The target was a fimbrial protein from Enterobacterales.

Target sequence: MKDNGQSTPRNFDILLENCSFEEESPVGPGEDTRALVGNTVKITFGGSPAAGSAGPINTLLGITGTAKGAGVAITDGSGTVIELNKESNGRELINGDNTLNFSAYLQGIDDASLATGEFTAVTNFTLSYM

Starting binder: QHYSAKTTTGTLIFKGILKKKKDSKDWKKKIEAEGFVIIVPPNENIEQVVDDDGKPTIKVKNPVFKHN

In silico complex, binder last:
Amino acid sequence: MKDNGQSTPRNFDILLENCSFEEESPVGPGEDTRALVGNTVKITFGGSPAAGSAGPINTLLGITGTAKGAGVAITDGSGTVIELNKESNGRELINGDNTLNFSAYLQGIDDASLATGEFTAVTNFTLSYM
Amino acid sequence: QHYSAKTTTGTLIFKGILKKKKDSKDWKKKIEAEGFVIIVPPNENIEQVVDDDGKPTIKVKNPVFKHN
Repeated sequence: MKDNGQSTPRNFDILLENCSFEEESPVGPGEDTRALVGNTVKITFGGSPAAGSAGPINTLLGITGTAKGAGVAITDGSGTVIELNKESNGRELINGDNTLNFSAYLQGIDDASLATGEFTAVTNFTLSYM
Repeated sequence: QHYSAKTTTGTLIFKGILKKKKDSKDWKKKIEAEGFVIIVPPNENIEQVVDDDGKPTIKVKNPVFKHN
């Protein structure tokens, strides 16, 4: 796919405040590691793929408004684009505050259909704790 | 099991104005999202806080708790 331009990423965080998890009891001689129980989180960003971008892996949220030919990408804290409608790999949380780092940017899809204007994109996210 | 599986759900709304940048000499063009904002409608379990730099932070209330 040709690179049709990307907007400057806008950072945002999800703060999981005051997490509290049970600790695993030591099992067996010489084991004193205090592992937490049920401290894994996964996230899903749901939404419809942008027009002209649908495929086996969908990463661009569809937009509405007068703008055309683009979609919104969401990345994790490493800058890797997140697949829509698919639960992430799990992340271990700690007791207390946990911050999940993300960014979002507008991605051009097809230069021929690209049009300036207002855009709106909506995602419904789900955090699952396990 | 001492705890039940739990989820937190919310909505993110991304809004702005798509602009084309015209400074590139090659066919590879850069776009911008002018006035790009992230809006998080509040609900029982989430609220948006914005730091001094304008960075949206979605606070999740009581995301995980022990069975008490």

All structures and effects on binding described here were computed, not measured in a laboratory.

The first mutant made two swaps in the starting binder, which served as the initial reference: G16->Y and K66->P. G16, in strand 1, had a backbone hydrogen bond with target F119, while K66, in the tail, lay against target S20, F21 and E22. Predicted binding went down. Y16 added side-chain contact with target F119, but P66 shifted to target Y129 and M130 and lost a hydrogen bond to target F21. Either the bulky ring or the rigid proline could have been responsible, and neither was kept.

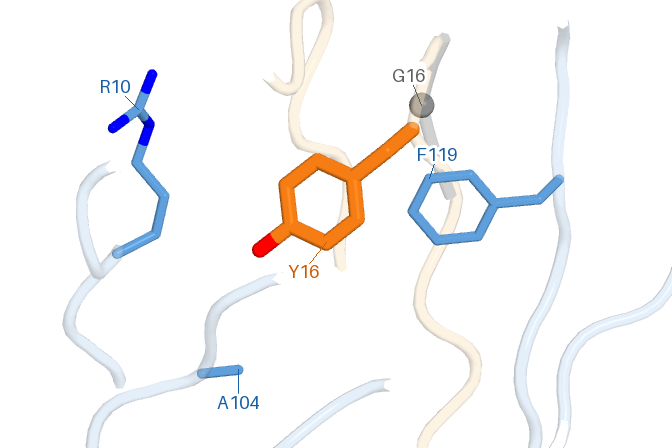
G16->Y near target R10, A104 and F119, with the old side chain gray, the new one orange and target residues blue. These views use one predicted model apiece and draw its polar contacts as dashes; only those that persist from model to model count as bonds in the text.

K15->L replaced a strand 1 lysine that rested on target T120. For this mutant, binding was predicted to stay about the same, so the reference stood. Leucine made the same contact, suggesting that the charge mattered little.

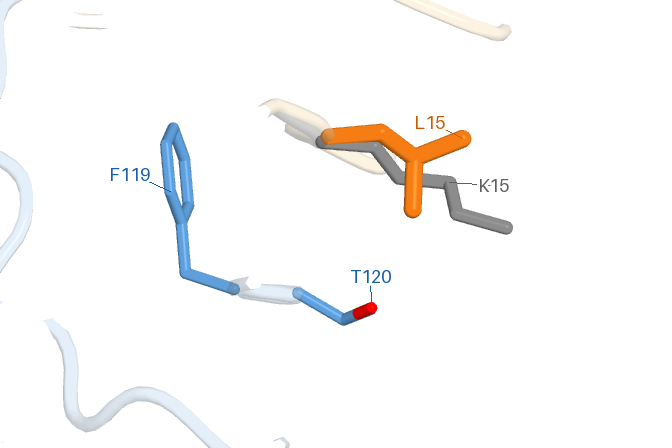
K15->L beside target F119 and T120.

K30->Y changed a loop residue that only grazed target G5. The prediction was favorable, and this mutant became the reference. Tyrosine also just grazed that glycine, so its own contacts did not explain the gain. It may have repositioned the loop, since binder W27 now met target L114 and T116, and binder K28 hydrogen-bonded to the backbone of target D111.

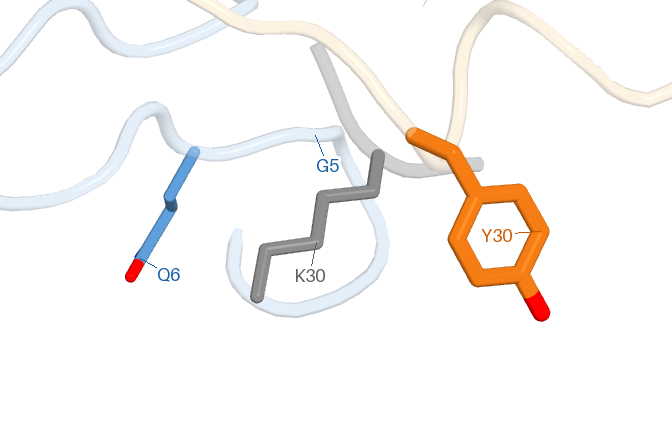
K30->Y beside target G5 and Q6.

I31->V shortened a strand 2 residue lying against target G5 and Q6. Modelled binding moved downward, and isoleucine stayed. Valine touched target G5, L106 and L114, but binder K28 and K29 lost their hydrogen bonds to target D111 and D3, respectively. The smaller side chain may have unsettled the neighboring loop.

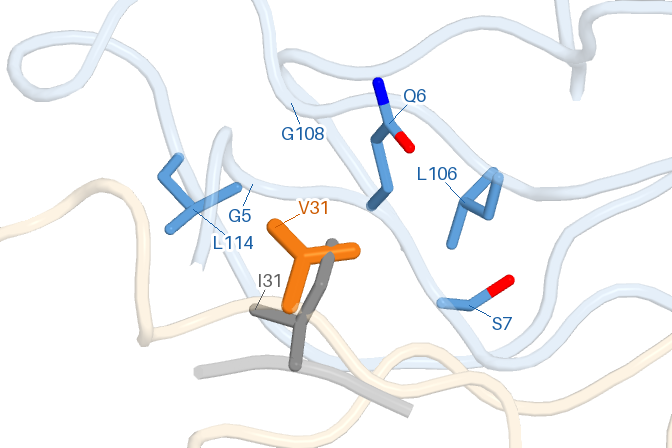
I31->V among target G5, Q6, L106 and L114.

F14->R came together with K29->R. F14, in strand 1, sat in a largely hydrophobic pocket of target F12, L61, V72, I74, A104, A121 and T123, and loop residue K29 formed a salt bridge with target D111. Predicted binding deteriorated sharply, and the pair was dropped. R29 preserved the salt bridge, whereas R14 kept its backbone bond but left the pocket for target R10. The likeliest cause was the cost of burying a charge, which left the pocket unfilled, although the swaps were not tested separately.

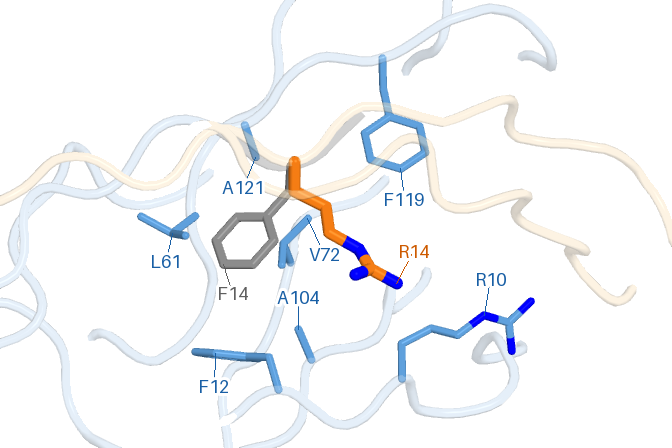
F14->R with target R10, F12, L61, V72 and A121.

The next mutant combined A5->S, at a loop position brushing target Y129, with L18->F, at a strand 1 position touching target A67, L106 and T116. The pair had no clear predicted effect and was not kept. S5 made no lasting contact, while F18 also reached target A70, L114 and A115. Hydrogen bonds lost from binder K28 and K29 may have offset that extra packing.

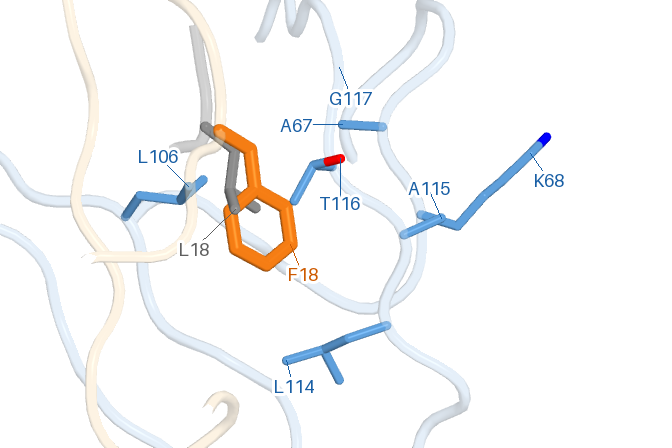
L18->F among target A67, L106, L114 and T116.

G10->M was paired with K20->I, both in strand 1. G10 was bonded through its backbone to target F125, and K20 scarcely reached target T116. Computed binding fell, so the reference held. M10 packed against target I14 and F125, and I20 against target L114, A115 and T116, yet binder L12 lost its packing with target T123 and F125. Methionine may have crowded that leucine, though its role was not isolated.

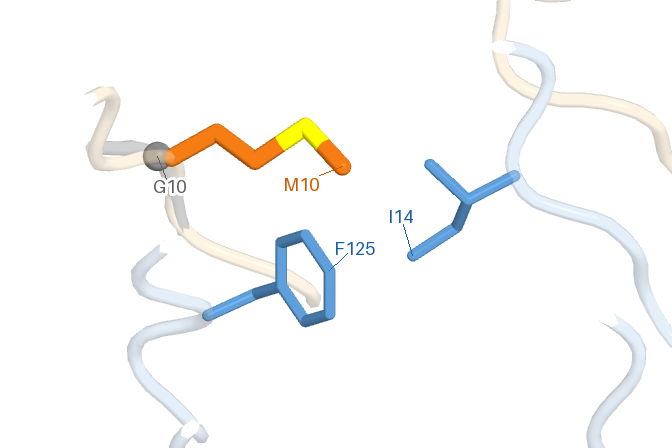
G10->M beside target I14 and F125.

K15->L was then tried on the reference carrying Y30, where the lysine still leaned on target T120. Binding was again expected to persist unchanged, and lysine stayed. Leucine retained the contact, consistent with an undemanding position.

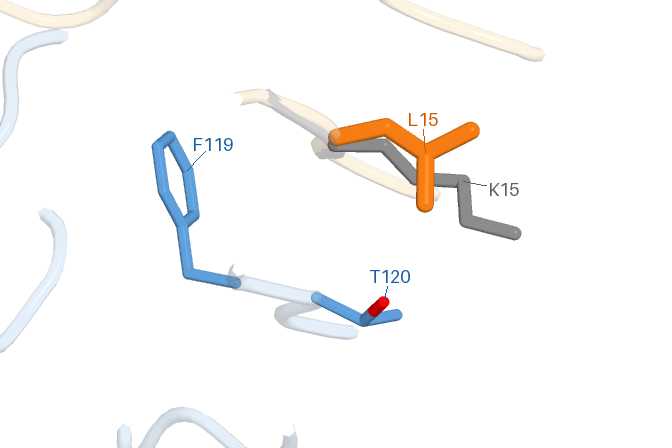
K15->L with target F119 and T120.

K15->S shortened that same neighbor of target T120, while I58->V trimmed a strand 5 residue touching target F12 and I14. The prediction was neutral, and neither swap was adopted. Serine made only glancing contact. Valine lost target F12 but retained target I14 and the backbone bonds to target D13 and L15, which perhaps mattered more than side-chain size.

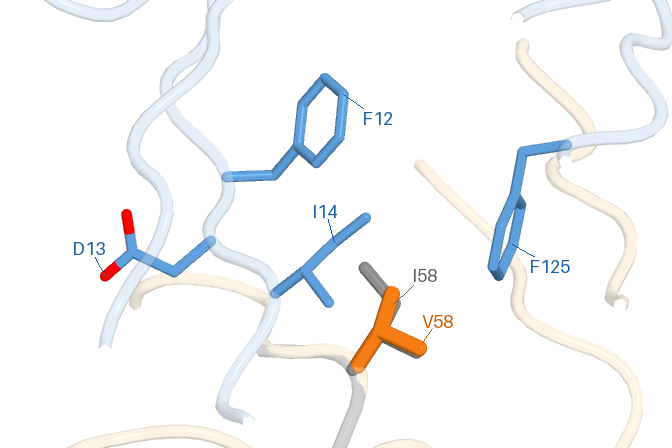
I58->V near target F12, D13, I14 and F125.

F65->H altered a tail residue whose backbone bonded to target S20. Predicted binding moved in neither direction, leaving the reference in place. Histidine only brushed that serine, but binder V64 met target C19 and binder N68 bonded to target E22. The tail seemed able to trade one attachment for another.

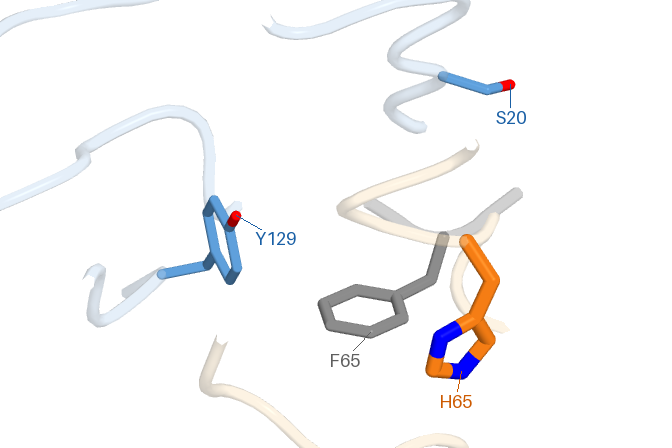
F65->H near target S20 and Y129.

F14->M revisited the hydrophobic pocket, alongside K66->S at the tail's contact with target S20, F21 and E22. For this mutant, modelled binding held roughly steady, and the reference was retained. S66 had no stable contact, and M14 packed only against target V72 while keeping its backbone bond to target A121. The contrast with arginine suggested that the pocket needed a nonpolar occupant more than an aromatic ring.

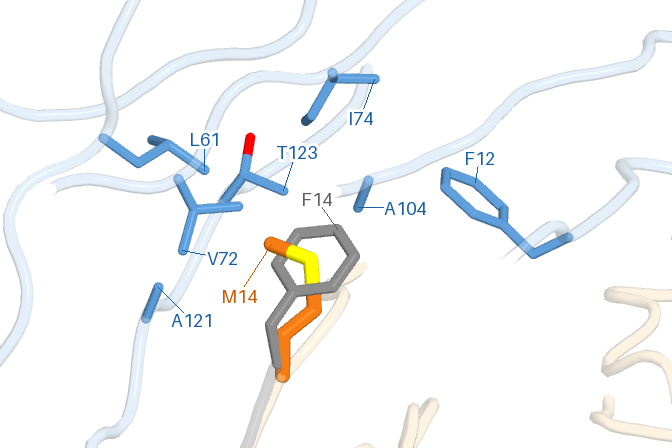
F14->M among target F12, L61, V72, I74 and A121.

T9->S and L12->I were conservative strand 1 swaps, where T9 touched target T126 and L12 touched target F12, T123 and F125. Together they made little computed difference and were set aside. Serine hydrogen-bonded to target T126 and isoleucine kept leucine's partners, so similar chemistry apparently sufficed.

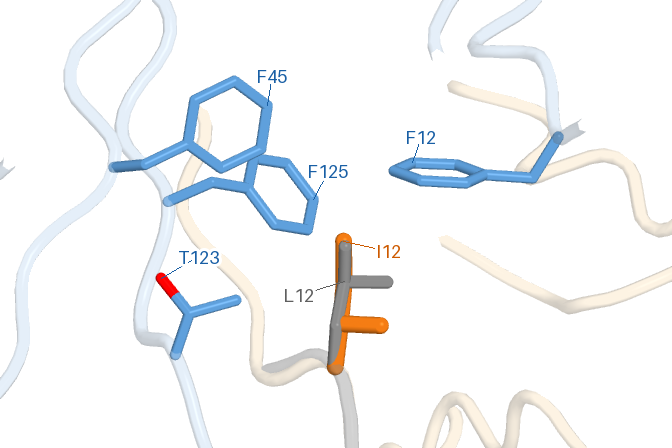
L12->I among target F12, F45, T123 and F125.

L18->N replaced the strand 1 leucine resting on target A67, L106 and T116. Predicted binding declined, and leucine stayed. Asparagine kept the backbone bond to target G117 but lost target A67, and binder W27 came away from target L114 and T116. Since phenylalanine had been tolerated here, the likely problem was a polar amide on a mostly nonpolar patch.

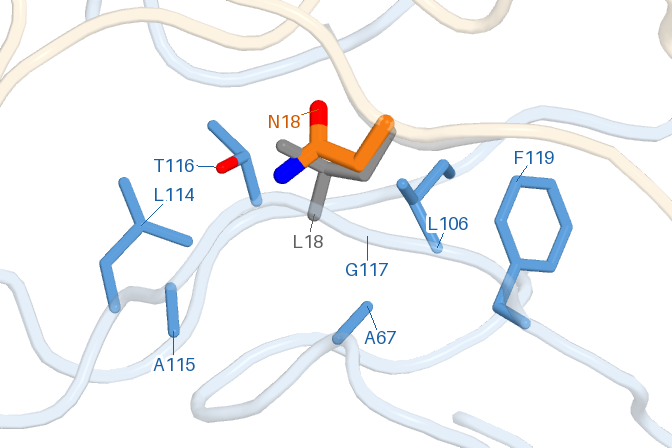
L18->N among target A67, L106, T116 and G117.

G16->A and G54->A added methyl groups in strands 1 and 5, where G16 bonded to the backbone of target F119 and G54 skimmed target R10. Binding was predicted to remain much as before, and both glycines stayed. A16 gained packing against target F119, while A54 remained peripheral. There appeared to be room for a small side chain at binder position 16.

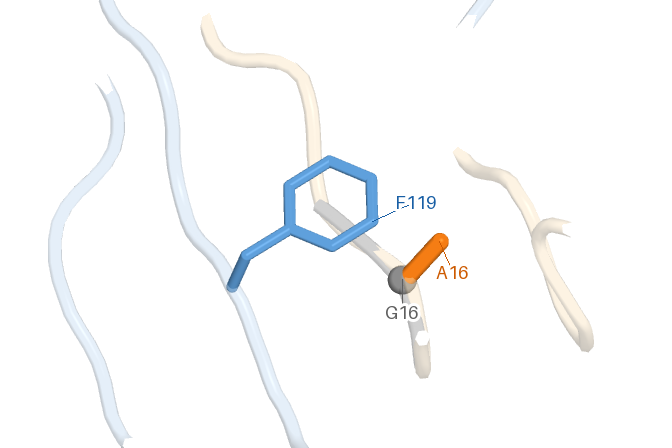
G16->A beside target F119.

E32->D shortened a strand 2 residue that hydrogen-bonded to both the backbone and the side chain of target T8. The swap was neutral in the prediction and was not carried forward. Aspartate kept only the bond to the backbone, suggesting that the other was dispensable.

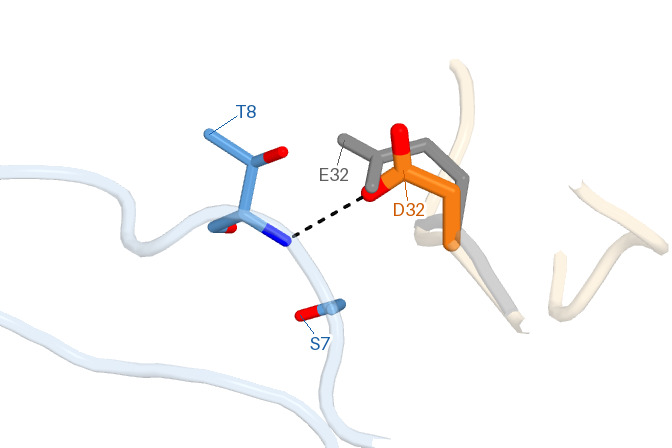
E32->D beside target S7 and T8.

I38->V trimmed a strand 3 residue in contact with target R10 and F12. Computed binding showed no real shift, and the reference stood. Valine retained only target F12, perhaps the more useful partner for a nonpolar side chain.

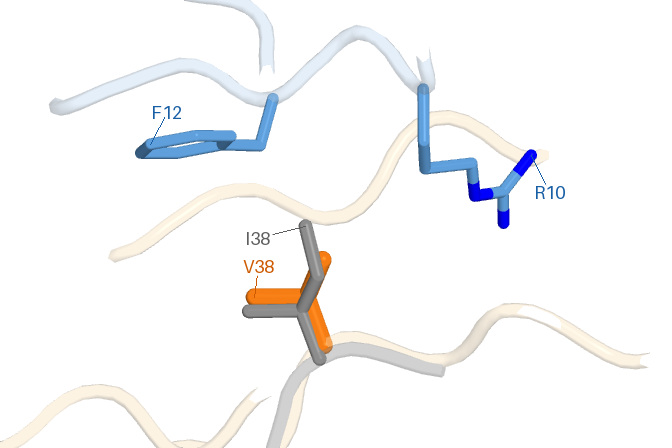
I38->V beside target R10 and F12.

V40->A and N62->P changed two loop residues. V40 had no consistent target contact, while N62 hydrogen-bonded to target N18 and the backbone of target E17. Predicted binding improved, making this mutant the reference. A40 remained out of contact, and P62 exchanged those bonds for packing against target E17 and C19. Nearby, binder T57 gained target L15 and binder V60 gained target L127. Proline may have stiffened the loop in a shape that seated strand 5 better, but neither swap was tested alone.

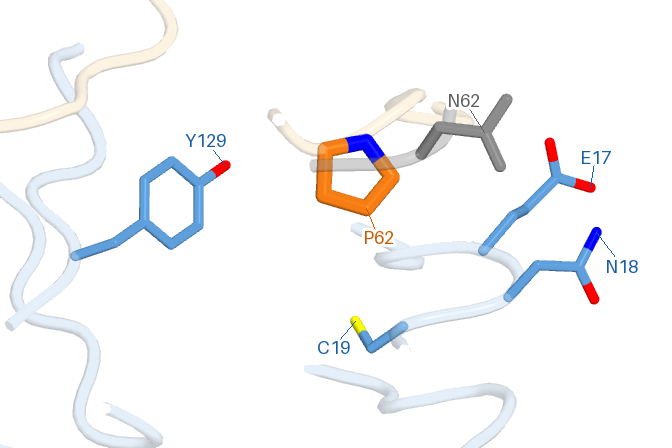
N62->P near target E17, N18, C19 and Y129.

That mutant was the best design overall, carrying K30->Y, V40->A and N62->P. It was predicted to bind better than the start, with a confidently modelled interface.

Final binder: QHYSAKTTTGTLIFKGILKKKKDSKDWKKYIEAEGFVIIAPPNENIEQVVDDDGKPTIKVKPPVFKHN

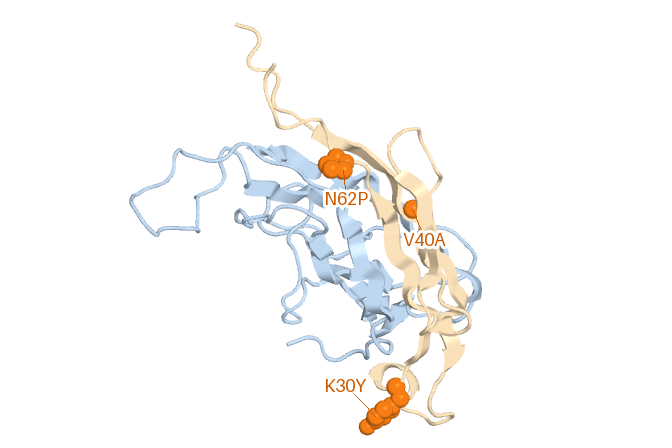
The final complex, with the target pale blue, the binder pale orange and the side chains changed from the start as orange spheres.

The predictions favored a binder whose strand 1 paired, backbone to backbone, with the target from G117 to Y129, while strand 5 paired with target D13, L15 and E17. Along strand 1 they favored nonpolar side chains: leucine or isoleucine at 12, phenylalanine or methionine at 14, and leucine or phenylalanine at 18. Glycine at binder position 10 and glycine or alanine at 16 were the safer choices, whereas 15 tolerated varied chemistry. Elsewhere on the binder, they favored tyrosine at 30, isoleucine over valine at 31, and proline at 62 together with alanine at 40.

The predictions argued against asparagine at binder position 18 and, on evidence from paired swaps only, against a charge at 14, bulk at 10 or 16, and possibly isoleucine at 20 or proline at 66. Extra contacts alone did not reliably improve predicted binding, particularly when neighboring residues lost theirs.